Mutating a nanobody against a peptidyl-prolyl cis-trans isomerase

The target was a peptidyl-prolyl cis-trans isomerase: MPRQPGTYAIFNTSEGNIVCRLFEKDAPKTLQNFTELAEGKREWVHPNTRKKSSDRLYDGTIFHRVIPNFMIQGGDPQGTGMGGPGYQFEDETRGSSHKFDKPGKLAMANAGPNTNGSQFFITVAATDWLTGKHTIFGEVIEGQDVVDKIANLPRGRQDRPNKDVKLQSVEIERV

The starting nanobody, numbered sequentially like the target, was: DVQLVESGGGLVQPGGSLRLSCAASESISSDEVIAWYRQGPGEQRELVAVIVGETRTHYADSVKGRFTISRDNAKNMVYLLMSNLRPEDTAVYYCNRPLRGPWGQGTQVTVSS

Predicted complex (target, then binder):
Amino acid sequence: MPRQPGTYAIFNTSEGNIVCRLFEKDAPKTLQNFTELAEGKREWVHPNTRKKSSDRLYDGTIFHRVIPNFMIQGGDPQGTGMGGPGYQFEDETRGSSHKFDKPGKLAMANAGPNTNGSQFFITVAATDWLTGKHTIFGEVIEGQDVVDKIANLPRGRQDRPNKDVKLQSVEIERV
Amino acid sequence: DVQLVESGGGLVQPGGSLRLSCAASESISSDEVIAWYRQGPGEQRELVAVIVGETRTHYADSVKGRFTISRDNAKNMVYLLMSNLRPEDTAVYYCNRPLRGPWGQGTQVTVSS
């Protein structure tokens, strides 16, 4: 079936593809940040080199943290959970109608209020206790089975998959 | 960076009680989400309890009605009071900020007859 008008993110992973519809109205700053980092249209600072880059930030990153019955987390160019794009920006949670009331929410990871960078997560369960604490900027429309698979892969003590799960690219489709 | 250190584990008989402590190295924002997880022998790590801010809590079904999470911001402490313990509650228990890692060493709880 043809997609409804809107903005979509296609996550091409080593375990399969995930497609999310992005919420242009509810999270415009987050959506701009995410899509521009994905498309190499935003300058960022690599945490290891401390040099500016306009590379497609998400290409070749990993899902560094996966937790069954919770979520998969990625989008760190450092691949550790400690990195980001060299800047932070505000939450877009007030006035949002979106809640963590079912699986398949695409949301920003953070280190507390107004600390969004590049890291994101995709849920595999209802996690309502996160509602209001993380900007929800999309939802899975295809490939929830891929998200679920990744969340259940064998992992080490710090929830890192034993074999890296690559986010090969993030393609933005505007319908 | 905030470090979280678990303590209070031990050996307890079925039906017994135990209080676990999660000590933070510095002040934790009242908005911070703190959770207890556990990992039993040969099992995946699982969520046990969550506290959001000062009052909003969530519990796994397996512990609902038996465990209570609470928070003392003045002492930078989060607690897990475990009552009516069962052998299947045997695990290493971890406190954590759910999306941030890293995991600490945890504290061992062993429930045995």

Every structure and binding outcome here was predicted by computation, and nothing was measured.

Step 1. We began in the binder's CDR1 with p.Asp31Glu, where the aspartate formed a salt bridge with target Lys133. The interface was predicted to become neither stronger nor weaker, so the starting sequence remained the working design. Glutamate only grazed target Pro113 and Lys133, suggesting that the bridge mattered little here.

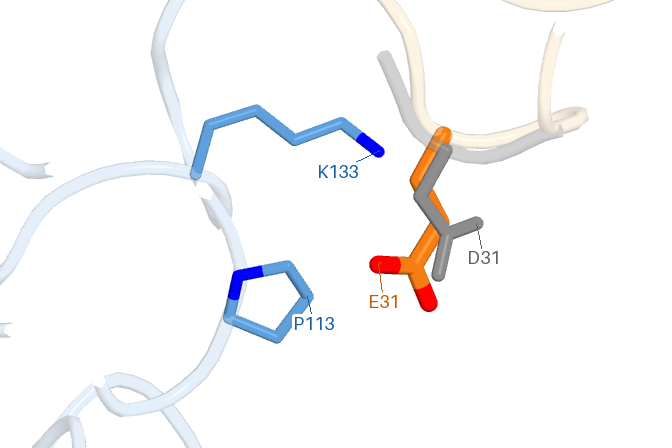
Close-up of p.Asp31Glu with target Pro113 and Lys133, showing the old side chain in gray, the new in orange and target residues in blue. Here and below, any dashes link polar atoms that lie close in one sampled model; the text follows the consensus of the predictions, so the two can differ.

Step 2. Next came p.Ser29Lys in CDR1, with p.Pro98Val and p.Arg100Phe in CDR3. Ser29 had no lasting contact. Pro98 lay against target Phe70 and Trp129, its backbone hydrogen-bonded to Arg65, while Arg100 touched target Ala111 and bonded to its backbone. The better predicted binder was the working design. The variant had no reliable placement, leaving the cause open.

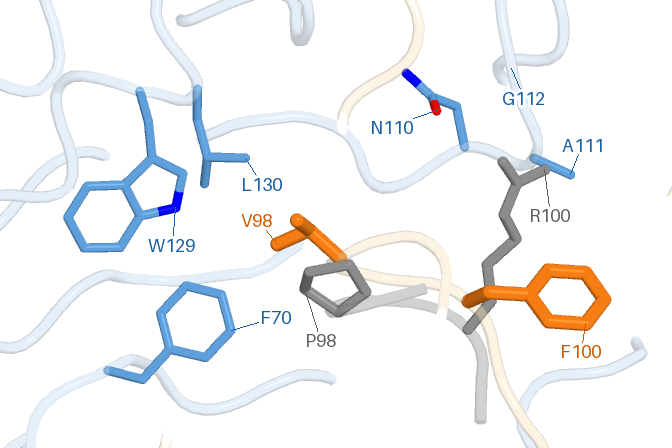
Close-up of p.Pro98Val and p.Arg100Phe with target Phe70, Ala111 and Trp129.

Step 3. We combined p.Asp31Glu, p.His58Trp and p.Leu99Met. Asp31 paired with target Lys133, and His58, in CDR2, rested on target Trp129. Leu99, in CDR3, filled a pocket of target Phe70, Met71, Phe121, Leu130 and His134, its backbone bonding to Gln73. Predicted binding was essentially unchanged, and we kept nothing. Glu31 made a backbone hydrogen bond with target Lys133, and Trp58 met target Trp129. Met99 occupied the pocket without reaching target Met71 or Gln73, and binder Trp103 lost target Gln158. Gains and losses may have cancelled.

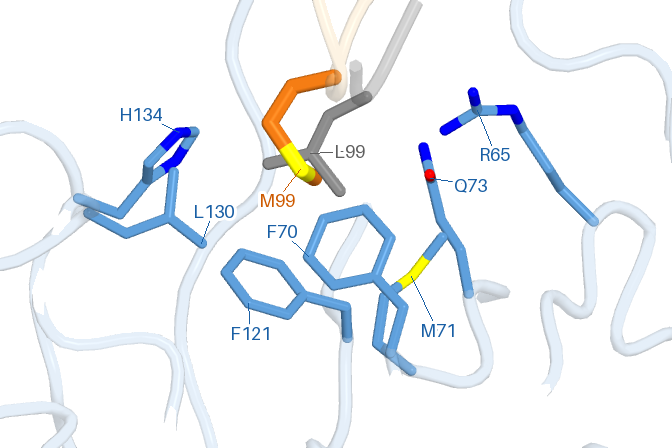
Close-up of p.Leu99Met with target Phe70, Met71, Gln73, Phe121, Leu130 and His134.

Step 4. With p.Pro98Arg, we replaced only the proline lying against target Phe70 and Trp129. The computed outcome was strongly negative for binding, and the mutation was dropped. No dependable complex emerged. A long, charged side chain probably suited this aromatic surface poorly, and the loop also lost proline's rigidity.

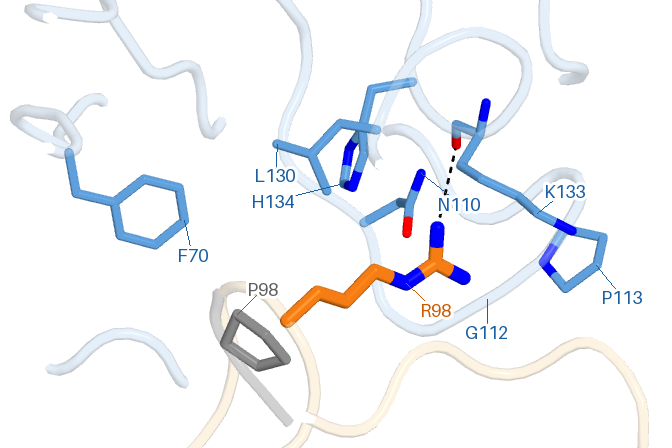
Close-up of p.Pro98Arg with target Phe70, Leu130 and His134.

Step 5. In CDR2, p.Arg56Tyr changed a residue that brushed target Asp128, Trp129 and Thr131. The modelled interface became weaker, so arginine stayed. Tyrosine found no stable partner. Binder Gln44 gained a hydrogen bond to target Asn152, but binder Val33 and Trp103 lost their packing on target Trp129 and Gln158, respectively. Perhaps the positive charge near target Asp128 had helped position the nanobody.

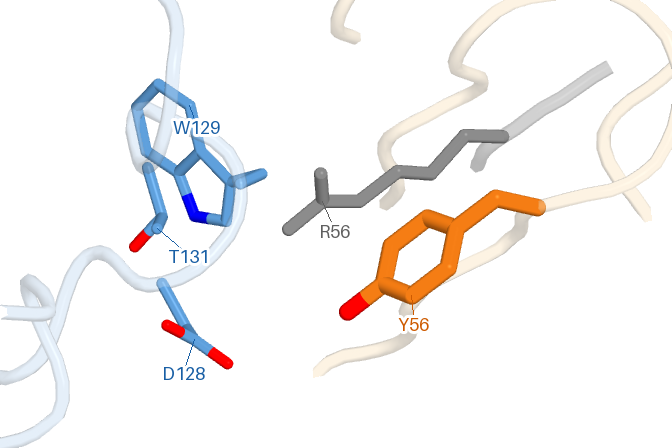
Close-up of p.Arg56Tyr with target Asp128, Trp129 and Thr131.

Step 6. We then tried p.His58Trp, p.Asn96Leu and p.Leu99Met. His58 rested on target Trp129, Asn96 in CDR3 skimmed target Arg65, and Leu99 filled the pocket. The better predicted binder was the variant, which became the working design. Trp58 packed against target Trp129, and Met99 sat in the pocket, its backbone now bonding to target Arg65. Leu96 had no persistent contact. Comparison with step 3 hinted that it helped indirectly, but no variant isolated it.

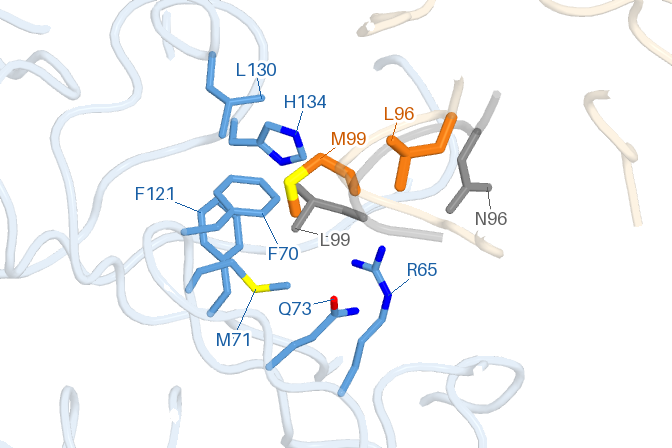
Close-up of p.Leu99Met and p.Asn96Leu with target Arg65, Phe70, Phe121 and His134.

Step 7. Next door, p.Arg97Ile replaced an arginine that only just reached target Arg65. The variant showed far better predicted binding and became the working design. Isoleucine made no consistent contact itself, but binder Met99 now reached target Met71. Removing a positive charge near target Arg65 may have eased repulsion and let CDR3 settle into the pocket.

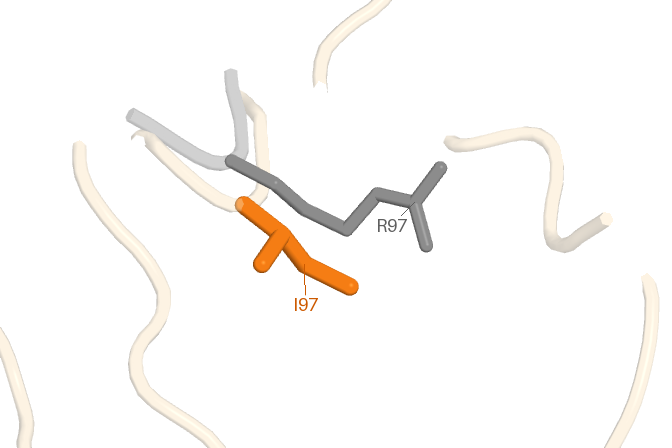
Close-up of p.Arg97Ile, with no target residue near enough to be drawn.

Step 8. Here we made p.Val52Gln, p.Arg56Leu and p.Leu96Tyr. Val52, in CDR2, leaned on target Trp129, Arg56 now hydrogen-bonded to the backbone of target Asp128, and Leu96 grazed target Arg65. The computed result was sharply negative for binding, and we discarded the set. The complex could not be modelled convincingly. Leucine could not have made arginine's hydrogen bond, though any of the mutations might have been responsible.

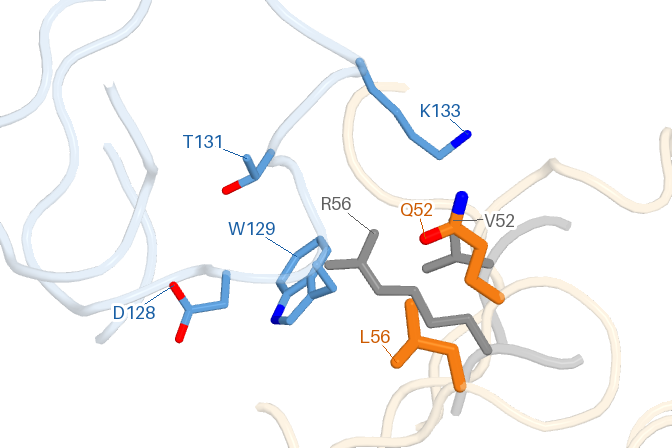
Close-up of p.Val52Gln and p.Arg56Leu with target Asp128, Trp129 and Thr131.

Step 9. Within CDR3, we combined p.Leu96Met, p.Arg100Tyr and p.Gly101Asn. All the original residues lightly touched target Arg65, and Arg100 also skimmed target Asn110 and Ala111. The interface was predicted to become much weaker, so the working design stood. With no trustworthy structure, we could only suspect an altered loop shape.

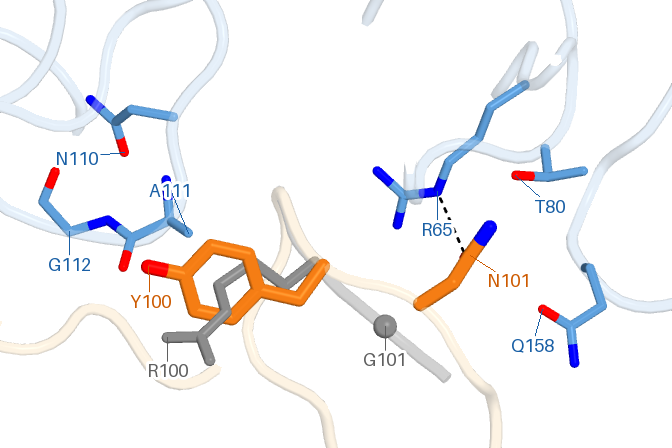
Close-up of p.Arg100Tyr and p.Gly101Asn with target Arg65, Asn110 and Ala111.

Step 10. The reversion p.Met99Leu changed the residue that filled the pocket and bonded through its backbone to target Arg65. Neither design was clearly the better predicted binder, and methionine stayed. Leucine reproduced its contacts, while binder Arg56 gained a hydrogen bond to the backbone of target Thr131. The pocket apparently accepted either of these similarly sized hydrophobic residues.

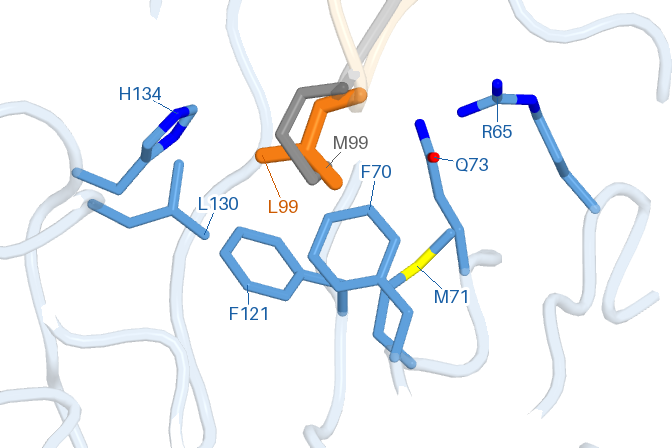
Close-up of p.Met99Leu with target Arg65, Phe70, Met71, Phe121, Leu130 and His134.

Step 11. We tested p.Pro98Val alone, again at the proline against target Phe70 and Trp129. This variant showed far poorer predicted binding and was set aside. Valine kept that packing and the backbone bond to target Arg65, yet binder Met99 lost target Met71. Hydrophobicity was seemingly insufficient, and proline's ring probably held the loop in shape for its neighbour.

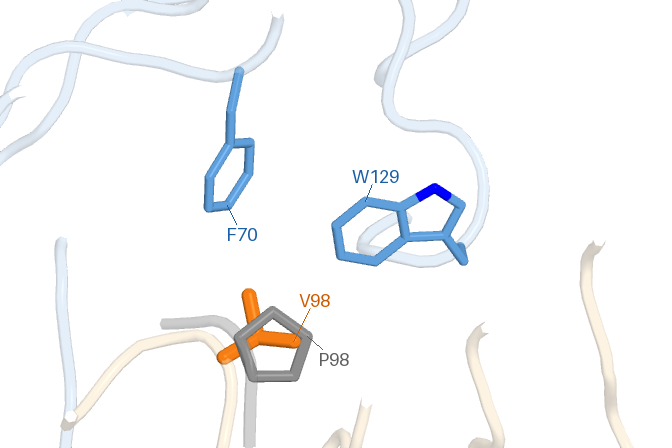
Close-up of p.Pro98Val with target Phe70 and Trp129.

Step 12. Then came p.Glu32Asp in CDR1, with p.Met99Leu and p.Gly101Asn. Glu32 had no regular partner, Met99 filled the pocket, and Gly101 grazed target Arg65. The computed outcome was heavily negative for binding, and none was retained. Asp32 stayed unengaged and Leu99 packed normally. Asn101 gained a backbone hydrogen bond to target Arg65, while binder positions 98 and 99 lost theirs. Since leucine alone had been neutral, losing glycine's flexibility was a plausible but unproven cause.

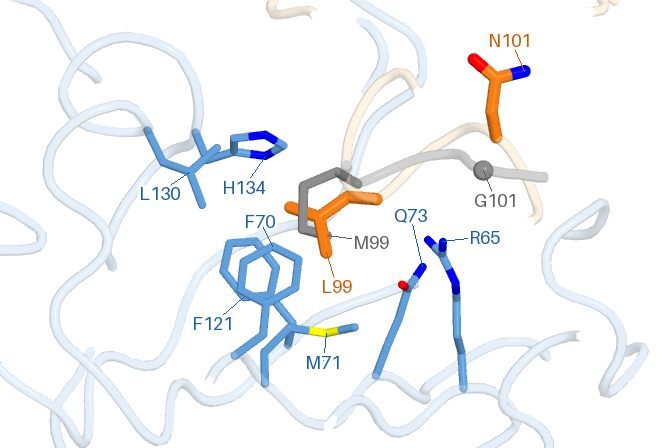
Close-up of p.Met99Leu and p.Gly101Asn with target Arg65, Phe70 and Phe121.

Step 13. We combined p.Asp31Gln, p.Val50Leu and p.Pro98Glu. Asp31 held target Lys133 by a salt bridge and a backbone hydrogen bond, while Val50, in CDR2, and Pro98 touched target Trp129. The predicted interface became far weaker, and we kept the working design. No credible arrangement emerged. Losing the proline might have sufficed, judging by steps 4 and 11.

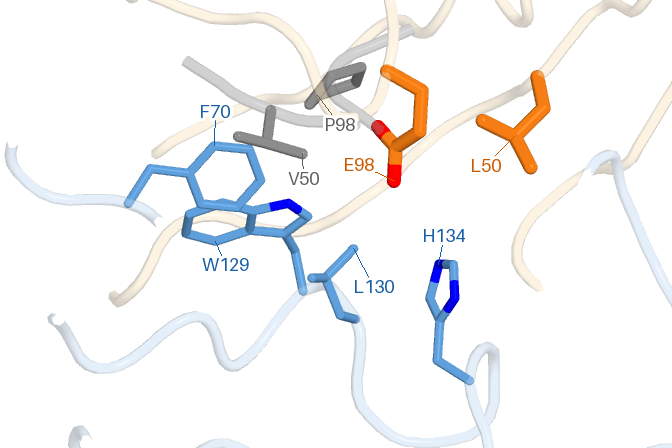
Close-up of p.Pro98Glu and p.Val50Leu with target Phe70 and Trp129.

Step 14. This set was p.Asp31Ile, p.Met99Phe and p.Arg100Tyr. Asp31 paired with target Lys133, Met99 occupied the pocket, and Arg100 brushed target Arg65, Asn110 and Ala111. The better predicted binder, by a wide margin, was the working design. The variant's placement was uncertain. Phenylalanine may have crowded the pocket, but the salt bridge was also removed, and tyrosine at 100 had accompanied an earlier decline.

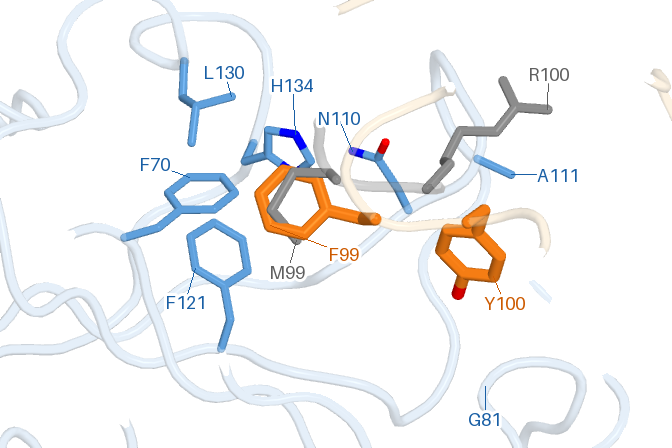
Close-up of p.Met99Phe and p.Arg100Tyr with target Phe70, Ala111, Phe121 and His134.

Step 15. We tried p.Val52Asp, p.Trp58Met and p.Gly101Arg. Val52 and Trp58 packed against target Trp129, and Gly101 skimmed target Arg65. The variant showed much poorer predicted binding and was discarded. Asp52 took over binder Asp31's salt bridge to target Lys133, and binder Arg56 came near that like-charged lysine. Met58 touched target Asp128 and Trp129, and Arg101 made a backbone bond with target Arg65. Binder Pro102 and Trp103 gained packing, but framework Arg45 and Trp103 lost their hydrogen bonds to target Arg157. The new contacts apparently failed to repay the rearrangement.

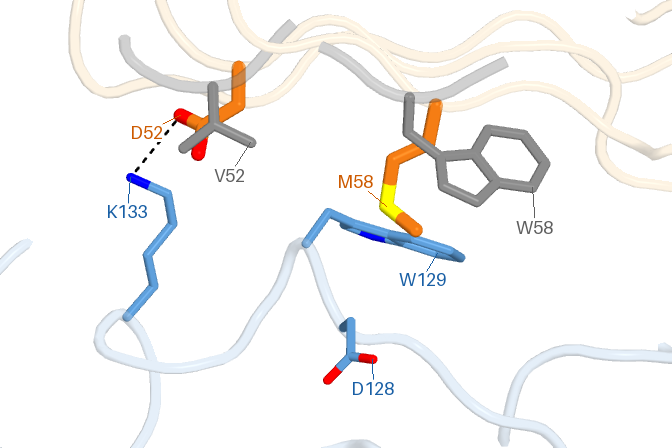
Close-up of p.Trp58Met and p.Val52Asp with target Asp128, Trp129 and Lys133.

Step 16. At the end of CDR3, p.Pro102Trp replaced a residue in slight contact with target Gln158. The computed outcome was about flat for binding, so proline stayed. Tryptophan did pack against that glutamine, but covering a polar loop residue probably offered little.

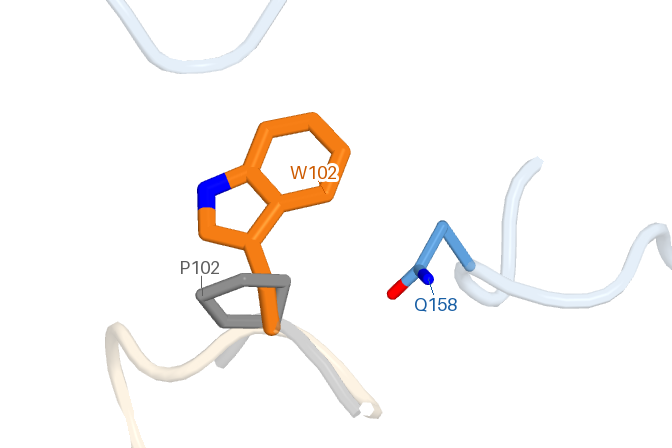
Close-up of p.Pro102Trp with target Gln158.

Step 17. We made p.Val33Ile, p.Leu96Phe and p.Gly101Gln. Val33, in CDR1, touched target Trp129 and Lys133, while Leu96 and Gly101 grazed target Arg65. The modelled interface became much weaker, and the set was dropped. Ile33 and Phe96 kept their predecessors' contacts, Gln101 pressed on target Arg65, and binder Tyr37 reached target Ile67. However, binder Asp31 lost its salt bridge, and binder Met99 lost target Arg65 and Met71. Added bulk may have displaced CDR3.

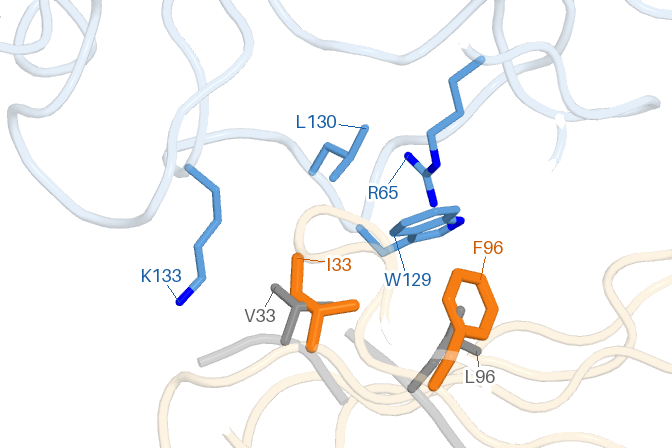
Close-up of p.Val33Ile and p.Leu96Phe with target Arg65, Trp129 and Lys133.

The best design overall came from step 7 and carried p.His58Trp, p.Asn96Leu, p.Arg97Ile and p.Leu99Met. It had a confidently modelled interface and far better predicted binding than the start.

Its sequence was: DVQLVESGGGLVQPGGSLRLSCAASESISSDEVIAWYRQGPGEQRELVAVIVGETRTWYADSVKGRFTISRDNAKNMVYLLMSNLRPEDTAVYYCLIPMRGPWGQGTQVTVSS

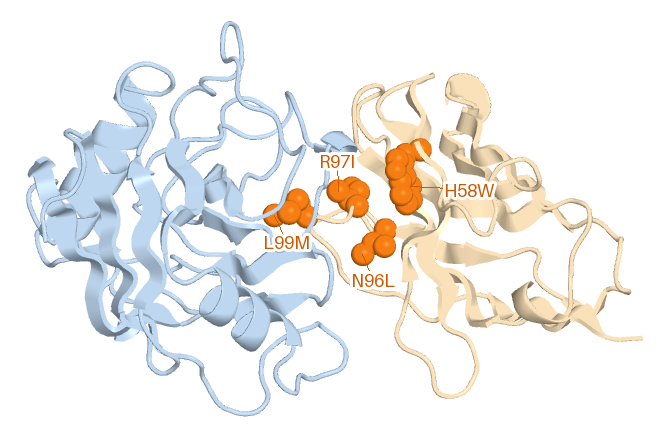
The final complex, with the target pale blue, the binder pale orange and side chains differing from the start as orange spheres.

So what did this target want? The predictions favored methionine or leucine at binder position 99, filling the hydrophobic pocket, with proline at 98 and isoleucine rather than arginine at 97. They favored a nonpolar collar of binder Val33, Leu47, Val50, Val52 and Trp58 around target Trp129. At the edges, binder Asp31 paired with target Lys133 and binder Arg56 with the target's Asp128 backbone, while framework Arg45, Trp103 and Gly104 held the target loop from Arg157 to Asp159.

The predictions argued against replacing binder Pro98 or putting tyrosine at 56. Less certainly, because these mutations came only in combinations, they disfavored aromatics at 96, 99 and 100, polar residues at 52, and replacing Gly101.